# Antibody Fv variants against a Xanthomonas dehydratase

Target, a dehydratase from Xanthomonas: MVPGVVVLDHVLQAVEAVHGPRAAARLPQVKFVQPLLPGQTASVTLEGDGPRWRFRVQRDGALLVSGELVAEAAA

Starting Fv, numbered sequentially along each chain: VH: QITLKESGPTLVKPTQTLTLTCTFSGFSLSTAGIGVSWIRQPPGKALEWLASIFSIRFSANNPSLKSRLTVTKDTSKNQVVLTMTNMDPVDTATYYCARLDFYPGIPIRFPVWGQGTLVTVSS VL: DIQMTQSPSSLSTSVGDRVTITCRASQGISSSLAWYQQKPGKAPKLLIYAASTLQSGVASRFSGSGSGTDFTFTISSLQPEDVATYFCQQGYSVFLTFGQGTKLEIK

Backbone model:
Amino acid sequence: MVPGVVVLDHVLQAVEAVHGPRAAARLPQVKFVQPLLPGQTASVTLEGDGPRWRFRVQRDGALLVSGELVAEAAA
Amino acid sequence: QITLKESGPTLVKPTQTLTLTCTFSGFSLSTAGIGVSWIRQPPGKALEWLASIFSIRFSANNPSLKSRLTVTKDTSKNQVVLTMTNMDPVDTATYYCARLDFYPGIPIRFPVWGQGTLVTVSS
Amino acid sequence: DIQMTQSPSSLSTSVGDRVTITCRASQGISSSLAWYQQKPGKAPKLLIYAASTLQSGVASRFSGSGSGTDFTFTISSLQPEDVATYFCQQGYSVFLTFGQGTKLEIK
């Protein structure tokens, strides 16, 4: 089972790929719905322009994790 | 053996800033699925979660306390620091730090707690 | 914000009795509930997590059940050392909340 922090780190990596480097993230809201097993793939959907995003982590139409993330641009 | 211990002032005047340090051993914040949280308990009242700091790049603060809280870590010293501004007599409580564990689909829980430190806010 | 409401707020019963405490969440939290025991002047001790999983080293007379919004904590046969306050905690949101507690006494 993939630890929740690892899943959230992938969400932040997705933010950085689109919006550039970020400082440490704050999590106003996160819900863990289903586990992700090792070797499984999931998609990350982001909404927003920063520094606040809404995100969803899904696999085969099933929601695994959802929430909000706040990260300012890295200095 | 996992331990946590709170340290800092036991008496603070209204409007001052409280700084508490949690020193822990037997685990590392670089381990996935691990965190440290601050939780307080006013005398005779319910526990109130204040803030969590997760392994590497994430934190969460109790939204009812807004911008009063800052939580930081010093990984080299195995320490997590809570800063709480504008203290008031209603903030008088025992302050705990606790190890936080979770996995996706397995809920956040606190298997190990510090002994707690009573902080009194009084003029 | 997920509010947790415990019942009863206090309970006085006899050694050997079955004790039942309930916890209700203001929204569905699946099985994301933990139970703690707290003795006066001490930090809480985790007894049960994920609604029904017994923490390592915890006596088998403690059990938990429930899912969704309604949860039950049970002591099958009360022992003198079980005098304490018991709290539930939801671990579904990263914004954690605790029940107000149930004080358990021996009459």

All structures and binding changes here were predicted computationally, not observed in experiments.

## Round 1: VL F95L

The VL F95L mutant showed enhanced predicted binding over the starting Fv and became the incumbent. Both side chains rested against target Pro28. The smaller leucine may have fitted there more easily, but the contacts alone did not explain the gain.

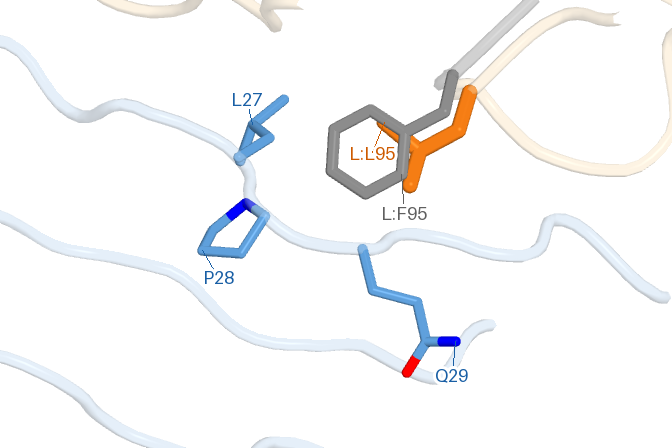
VL F95L near target Pro28, with the old side chain gray, the new one orange and target residues blue. These views use one predicted model apiece and draw its polar contacts as dashes; the text counts only contacts that most of the models share.

## Round 2: VH F102Y + VL L95I

VH F102Y + VL L95I appeared to impair modelled binding severely. VH Phe102 had nestled against target Gly4, Val5, Leu8 and Phe32, and VL Leu95 against target Pro28, but the variant could not be placed reliably. Either the added hydroxyl or isoleucine's branching could have caused crowding.

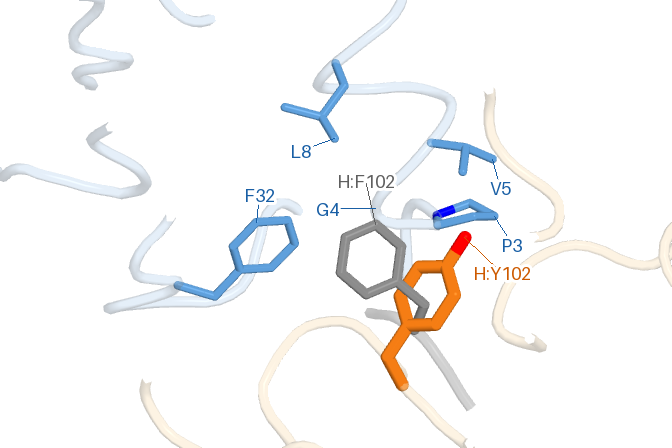
VH F102Y laid onto the incumbent's pose, near target Gly4, Val5 and Phe32.

## Round 3: VH I106V

With VH I106V, predicted affinity stayed near that of the incumbent, which was kept. Both residues touched target Met1, suggesting that isoleucine's extra carbon added little.

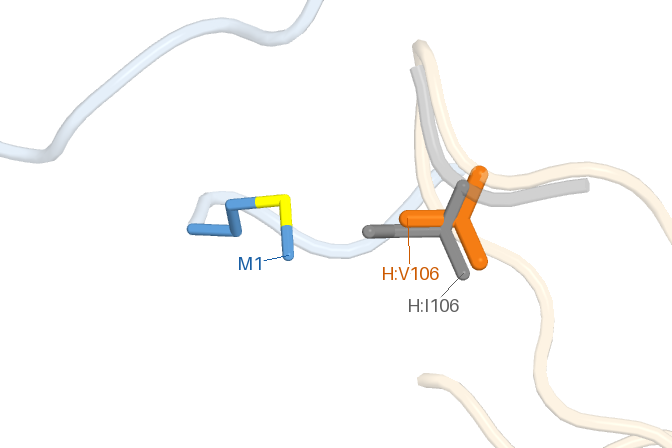
VH I106V beside target Met1.

## Round 4: VH A32S + VH F102L

Recognition of the target was expected to continue essentially unaltered under VH A32S + VH F102L, so neither was kept. VH Ser32 lost alanine's contact with target Pro3. VH Leu102 held on to target Gly4 and Phe32 but released Val5 and Leu8, suggesting that an aromatic ring was dispensable here.

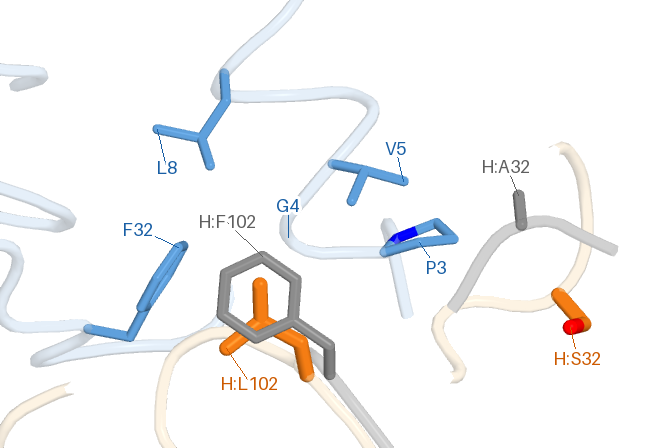
VH A32S + VH F102L around target Pro3, Gly4 and Phe32.

## Round 5: VH F102T

Once VH F102T was made, the computed interaction was roughly preserved, and the incumbent stayed. Threonine gave up phenylalanine's packing and only grazed target Pro3 and Gly4. New contacts may have compensated: VL Tyr92 reached target Phe32 and Val33, and VL Ser93 hydrogen-bonded to the backbone of target Val30.

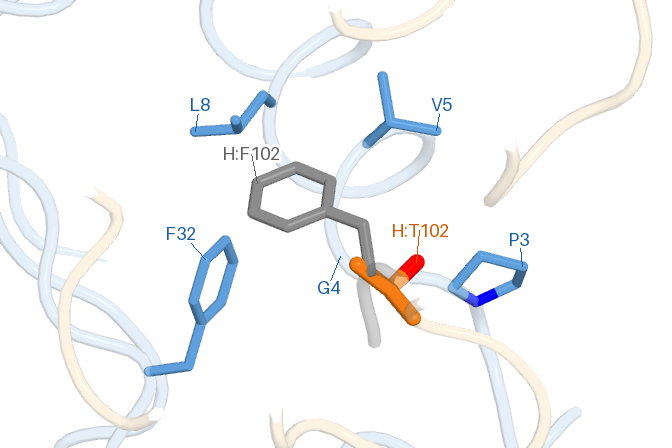
VH F102T near target Pro3, Gly4 and Val5.

## Round 6: VH R57W + VL L95F

Compared with the incumbent, VH R57W + VL L95F produced far looser predicted binding. No dependable pose emerged. VH Arg57 had formed a salt bridge with target Glu16 and a hydrogen bond to the backbone of target Arg22. Bulky, neutral tryptophan cannot pair charges, which probably added to the cost of reversing round 1.

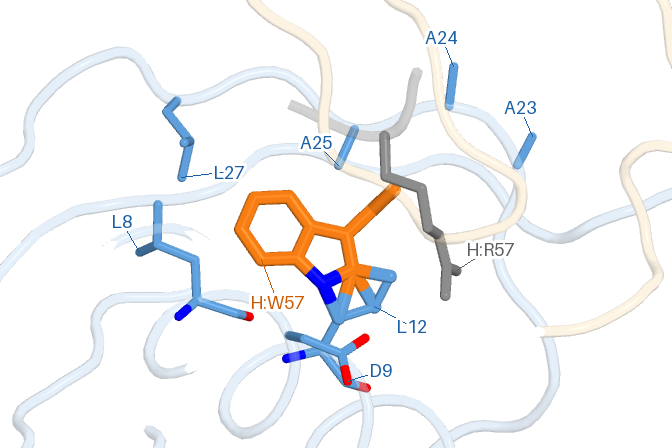
VH R57W near target Asp9, Leu12 and Ala25.

## Round 7: VH F102L + VH Y103E

The VH F102L + VH Y103E mutant showed diminished predicted binding. VH Tyr103 had covered target Met1, Val2 and Pro3, whereas glutamate found no lasting partner. VH Leu102 touched target Val5 and Phe32 but lost the backbone bond to Gly4. Since round 4 tolerated that leucine, replacing a ring with a charge beside nonpolar residues was the likelier cause.

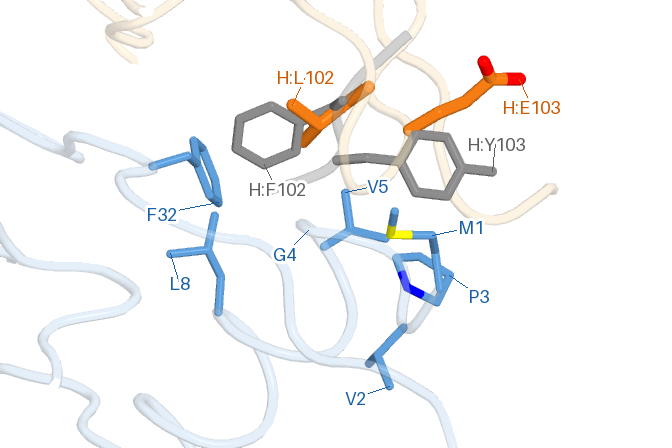
VH F102L + VH Y103E along target Met1 to Val5.

## Round 8: VH F102N

VH F102N appeared to improve modelled binding and was carried forward. Asparagine gave up the ring's packing, kept the backbone bond to target Gly4 and added a hydrogen bond to the backbone of target Val5. Its amide plausibly suited the start of this helix, where backbone groups often lack partners. VL Ser93 also gained a hydrogen bond to target Gln29.

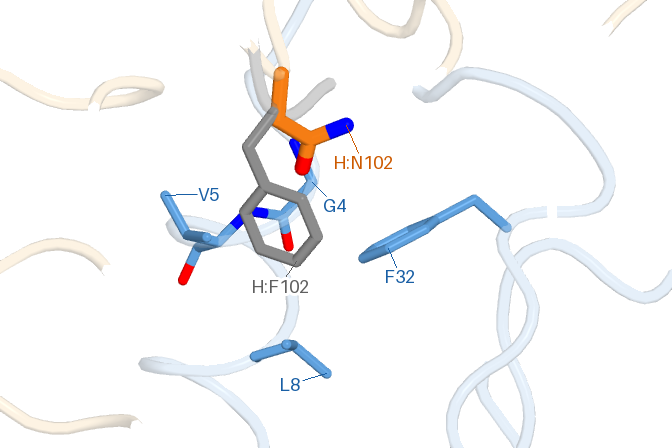
VH F102N beside target Gly4, Val5, Leu8 and Phe32.

## Round 9: VH S59T + VL S93D

With VH S59T + VL S93D, predicted affinity was about level with the incumbent, which remained. VH position 59 bonded to target Ala25 and Leu27 backbone to backbone, as either residue can. VL Asp93 traded serine's hydrogen bonds with target Gln29 and Val30 for contact with Lys31.

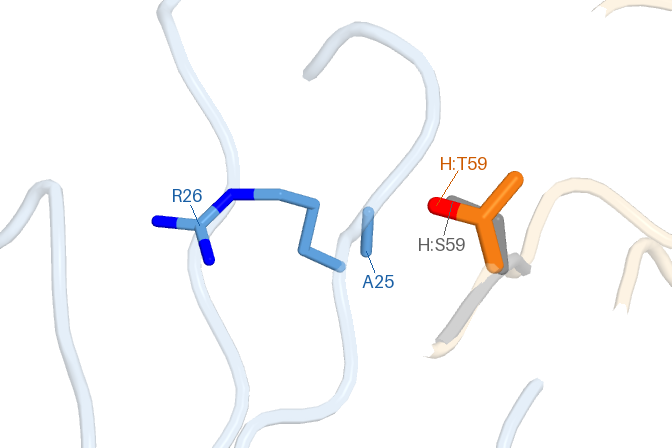
VH S59T beside target Ala25 and Arg26.

## Round 10: VL Y92D

Recognition of the target was expected to deteriorate sharply under VL Y92D. Tyrosine had lain across target Lys31, Phe32 and Val33, pairing its backbone with that of Phe32. Aspartate engaged only target Lys31, and the new salt bridge there apparently could not repay the lost packing and backbone bond.

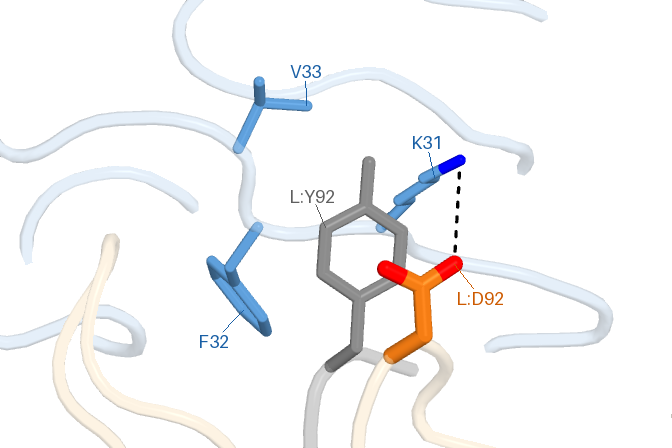
VL Y92D against target Lys31, Phe32 and Val33.

## Round 11: VH F54L

Once VH F54L was made, the computed interaction was strengthened, giving a new incumbent. Phenylalanine had touched target Val5 and Leu27, while leucine touched only Val5. A salt bridge between VH Arg57 and target Asp9 also disappeared, so the contacts did not account for the improvement.

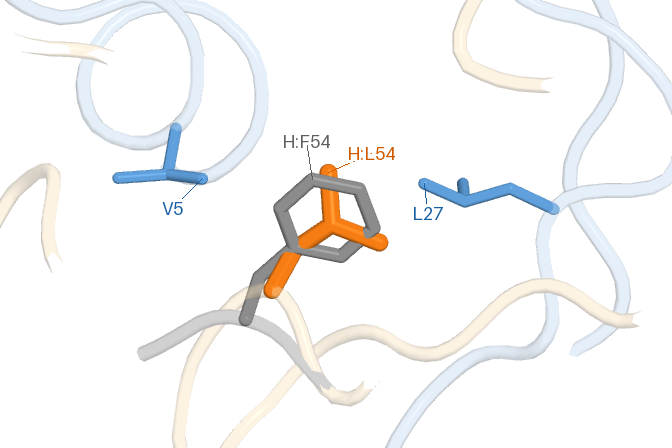
VH F54L beside target Val5 and Leu27.

## Round 12: VH I106Q

Compared with the incumbent, VH I106Q produced roughly equivalent predicted binding and was not adopted. By now VH Ile106 lay against target Phe32, Gln34 and Pro35, whereas glutamine merely brushed target Met1. That packing seemed to contribute little.

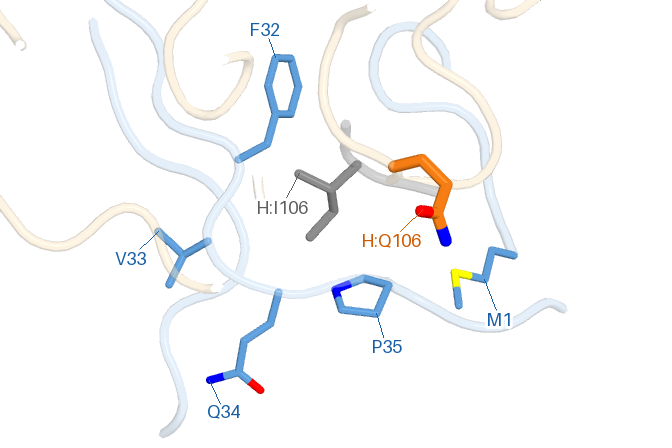
VH I106Q with target Met1 and Phe32 to Pro35.

## Round 13: VH G105A + VL S30N

The VH G105A + VL S30N mutant showed enhanced predicted binding, and both substitutions were kept. VL Asn30 hydrogen-bonded to the backbone of target Val33, a residue the shorter serine had scarcely reached. VH Gly105 had skimmed target Met1 to Gly4; alanine made no stable contact but may have stiffened its loop, where VH Asn102 gained a bond to the backbone of target Gly4. Neither substitution was tested alone.

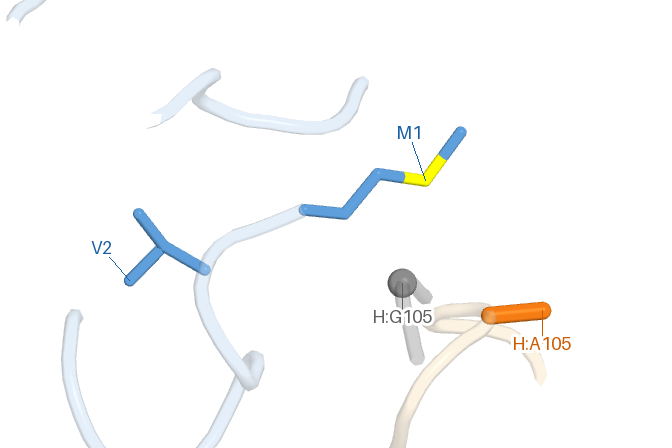
VH G105A near target Met1 and Val2.

## Round 14: VH L54Q

VH L54Q appeared to impair modelled binding greatly. In the incumbent, leucine sat against target Val5 and Leu27, a hydrophobic patch probably ill suited to a polar amide. Glutamine made no lasting contact, the pose shifted, and VH Asn102 lost its bonds to the backbone of target Gly4 and Val5.

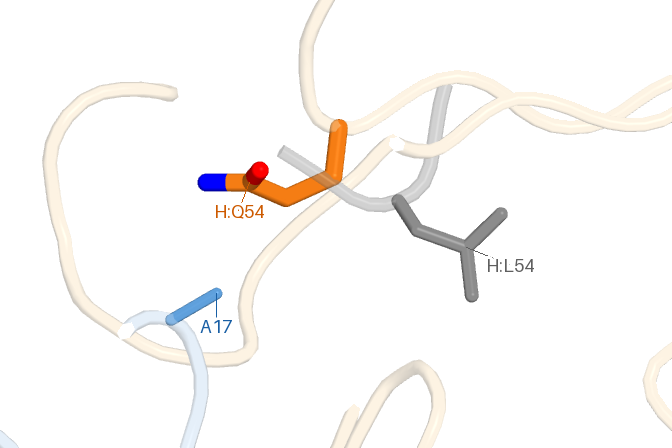
VH L54Q with target Ala17, the incumbent laid onto the new pose.

## Round 15: VH F58L + VL V94T

With VH F58L + VL V94T, predicted affinity fell far below the incumbent's. VH Leu58 kept target Leu8, Asp9 and Leu27 but lost the ring's reach to Val5, Leu12 and Ala25. VL Thr94 added a hydrogen bond to the backbone of target Val30 but let go of Leu27 and Gln29. Reduced hydrophobic coverage at either site could have been responsible.

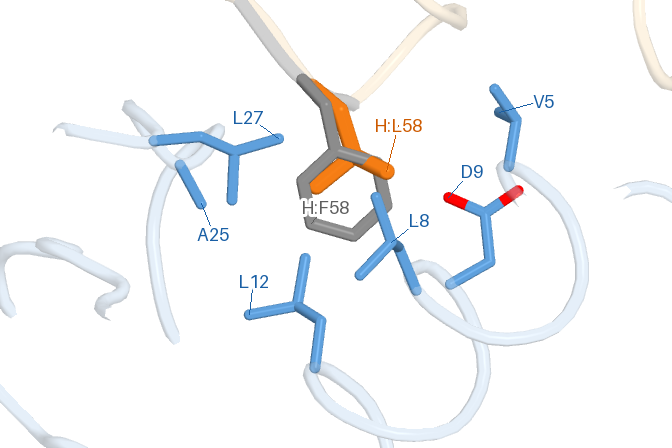
VH F58L among target Val5, Leu8, Leu12 and Leu27.

## Round 16: VL Y92M

Recognition of the target was expected to remain much the same under VL Y92M, and the incumbent stood. Methionine lost tyrosine's packing with target Phe32 and Val33 but retained the Lys31 contact and the backbone bond to Phe32. Alongside round 10, this suggested that the bond and a long, uncharged side chain mattered more than the ring.

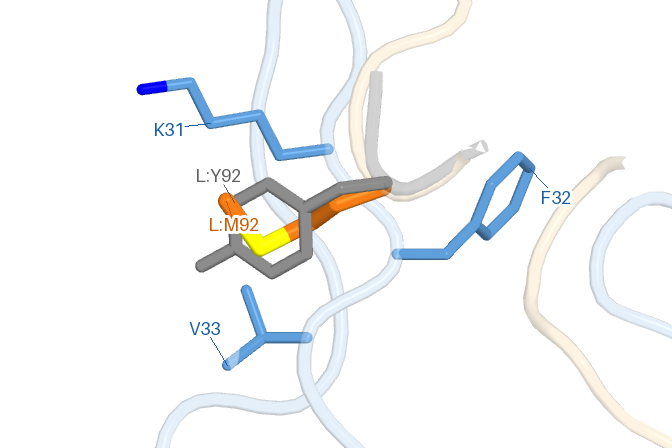
VL Y92M against target Lys31, Phe32 and Val33.

## The final design

The best design came from round 13 and carried VH F54L + F102N + G105A and VL S30N + F95L. It was predicted to bind far better than the starting Fv, with a confidently modelled interface.

Final sequence: VH: QITLKESGPTLVKPTQTLTLTCTFSGFSLSTAGIGVSWIRQPPGKALEWLASILSIRFSANNPSLKSRLTVTKDTSKNQVVLTMTNMDPVDTATYYCARLDNYPAIPIRFPVWGQGTLVTVSS VL: DIQMTQSPSSLSTSVGDRVTITCRASQGINSSLAWYQQKPGKAPKLLIYAASTLQSGVASRFSGSGSGTDFTFTISSLQPEDVATYFCQQGYSVLLTFGQGTKLEIK

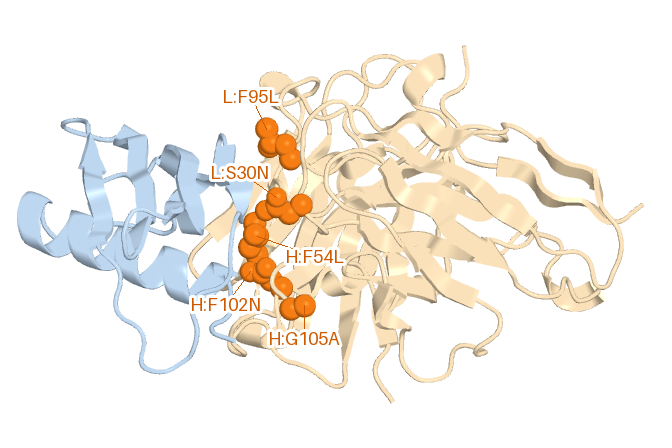
The final complex, with the target pale blue, the binder pale orange and side chains changed from the start as orange spheres.

## What the predictions favored

The predictions favored hydrophobic cover over target Val5, Leu8, Leu12, Leu27 and Pro28, supplied by VH Leu54, VH Phe58, VL Val94 and VL Leu95. Leucine outperformed phenylalanine at VH 54 and VL 95.

Around that core, they favored hydrogen bonds to the target backbone, notably from VH Asn102, with others from VH Ser59 and VL Asn30 (introduced together with VH Ala105). VH Arg57 provided a positive charge opposite target Glu16, VH Tyr103 covered target Pro3, and VL 92 accepted tyrosine or methionine beside target Lys31. VH 106 was permissive.

The clearest things to avoid were glutamine at VH 54 and aspartate at VL 92. VH R57W, F58L, F102Y and Y103E, and VL V94T and L95I, appeared only in disfavored pairs, so their individual costs remained uncertain.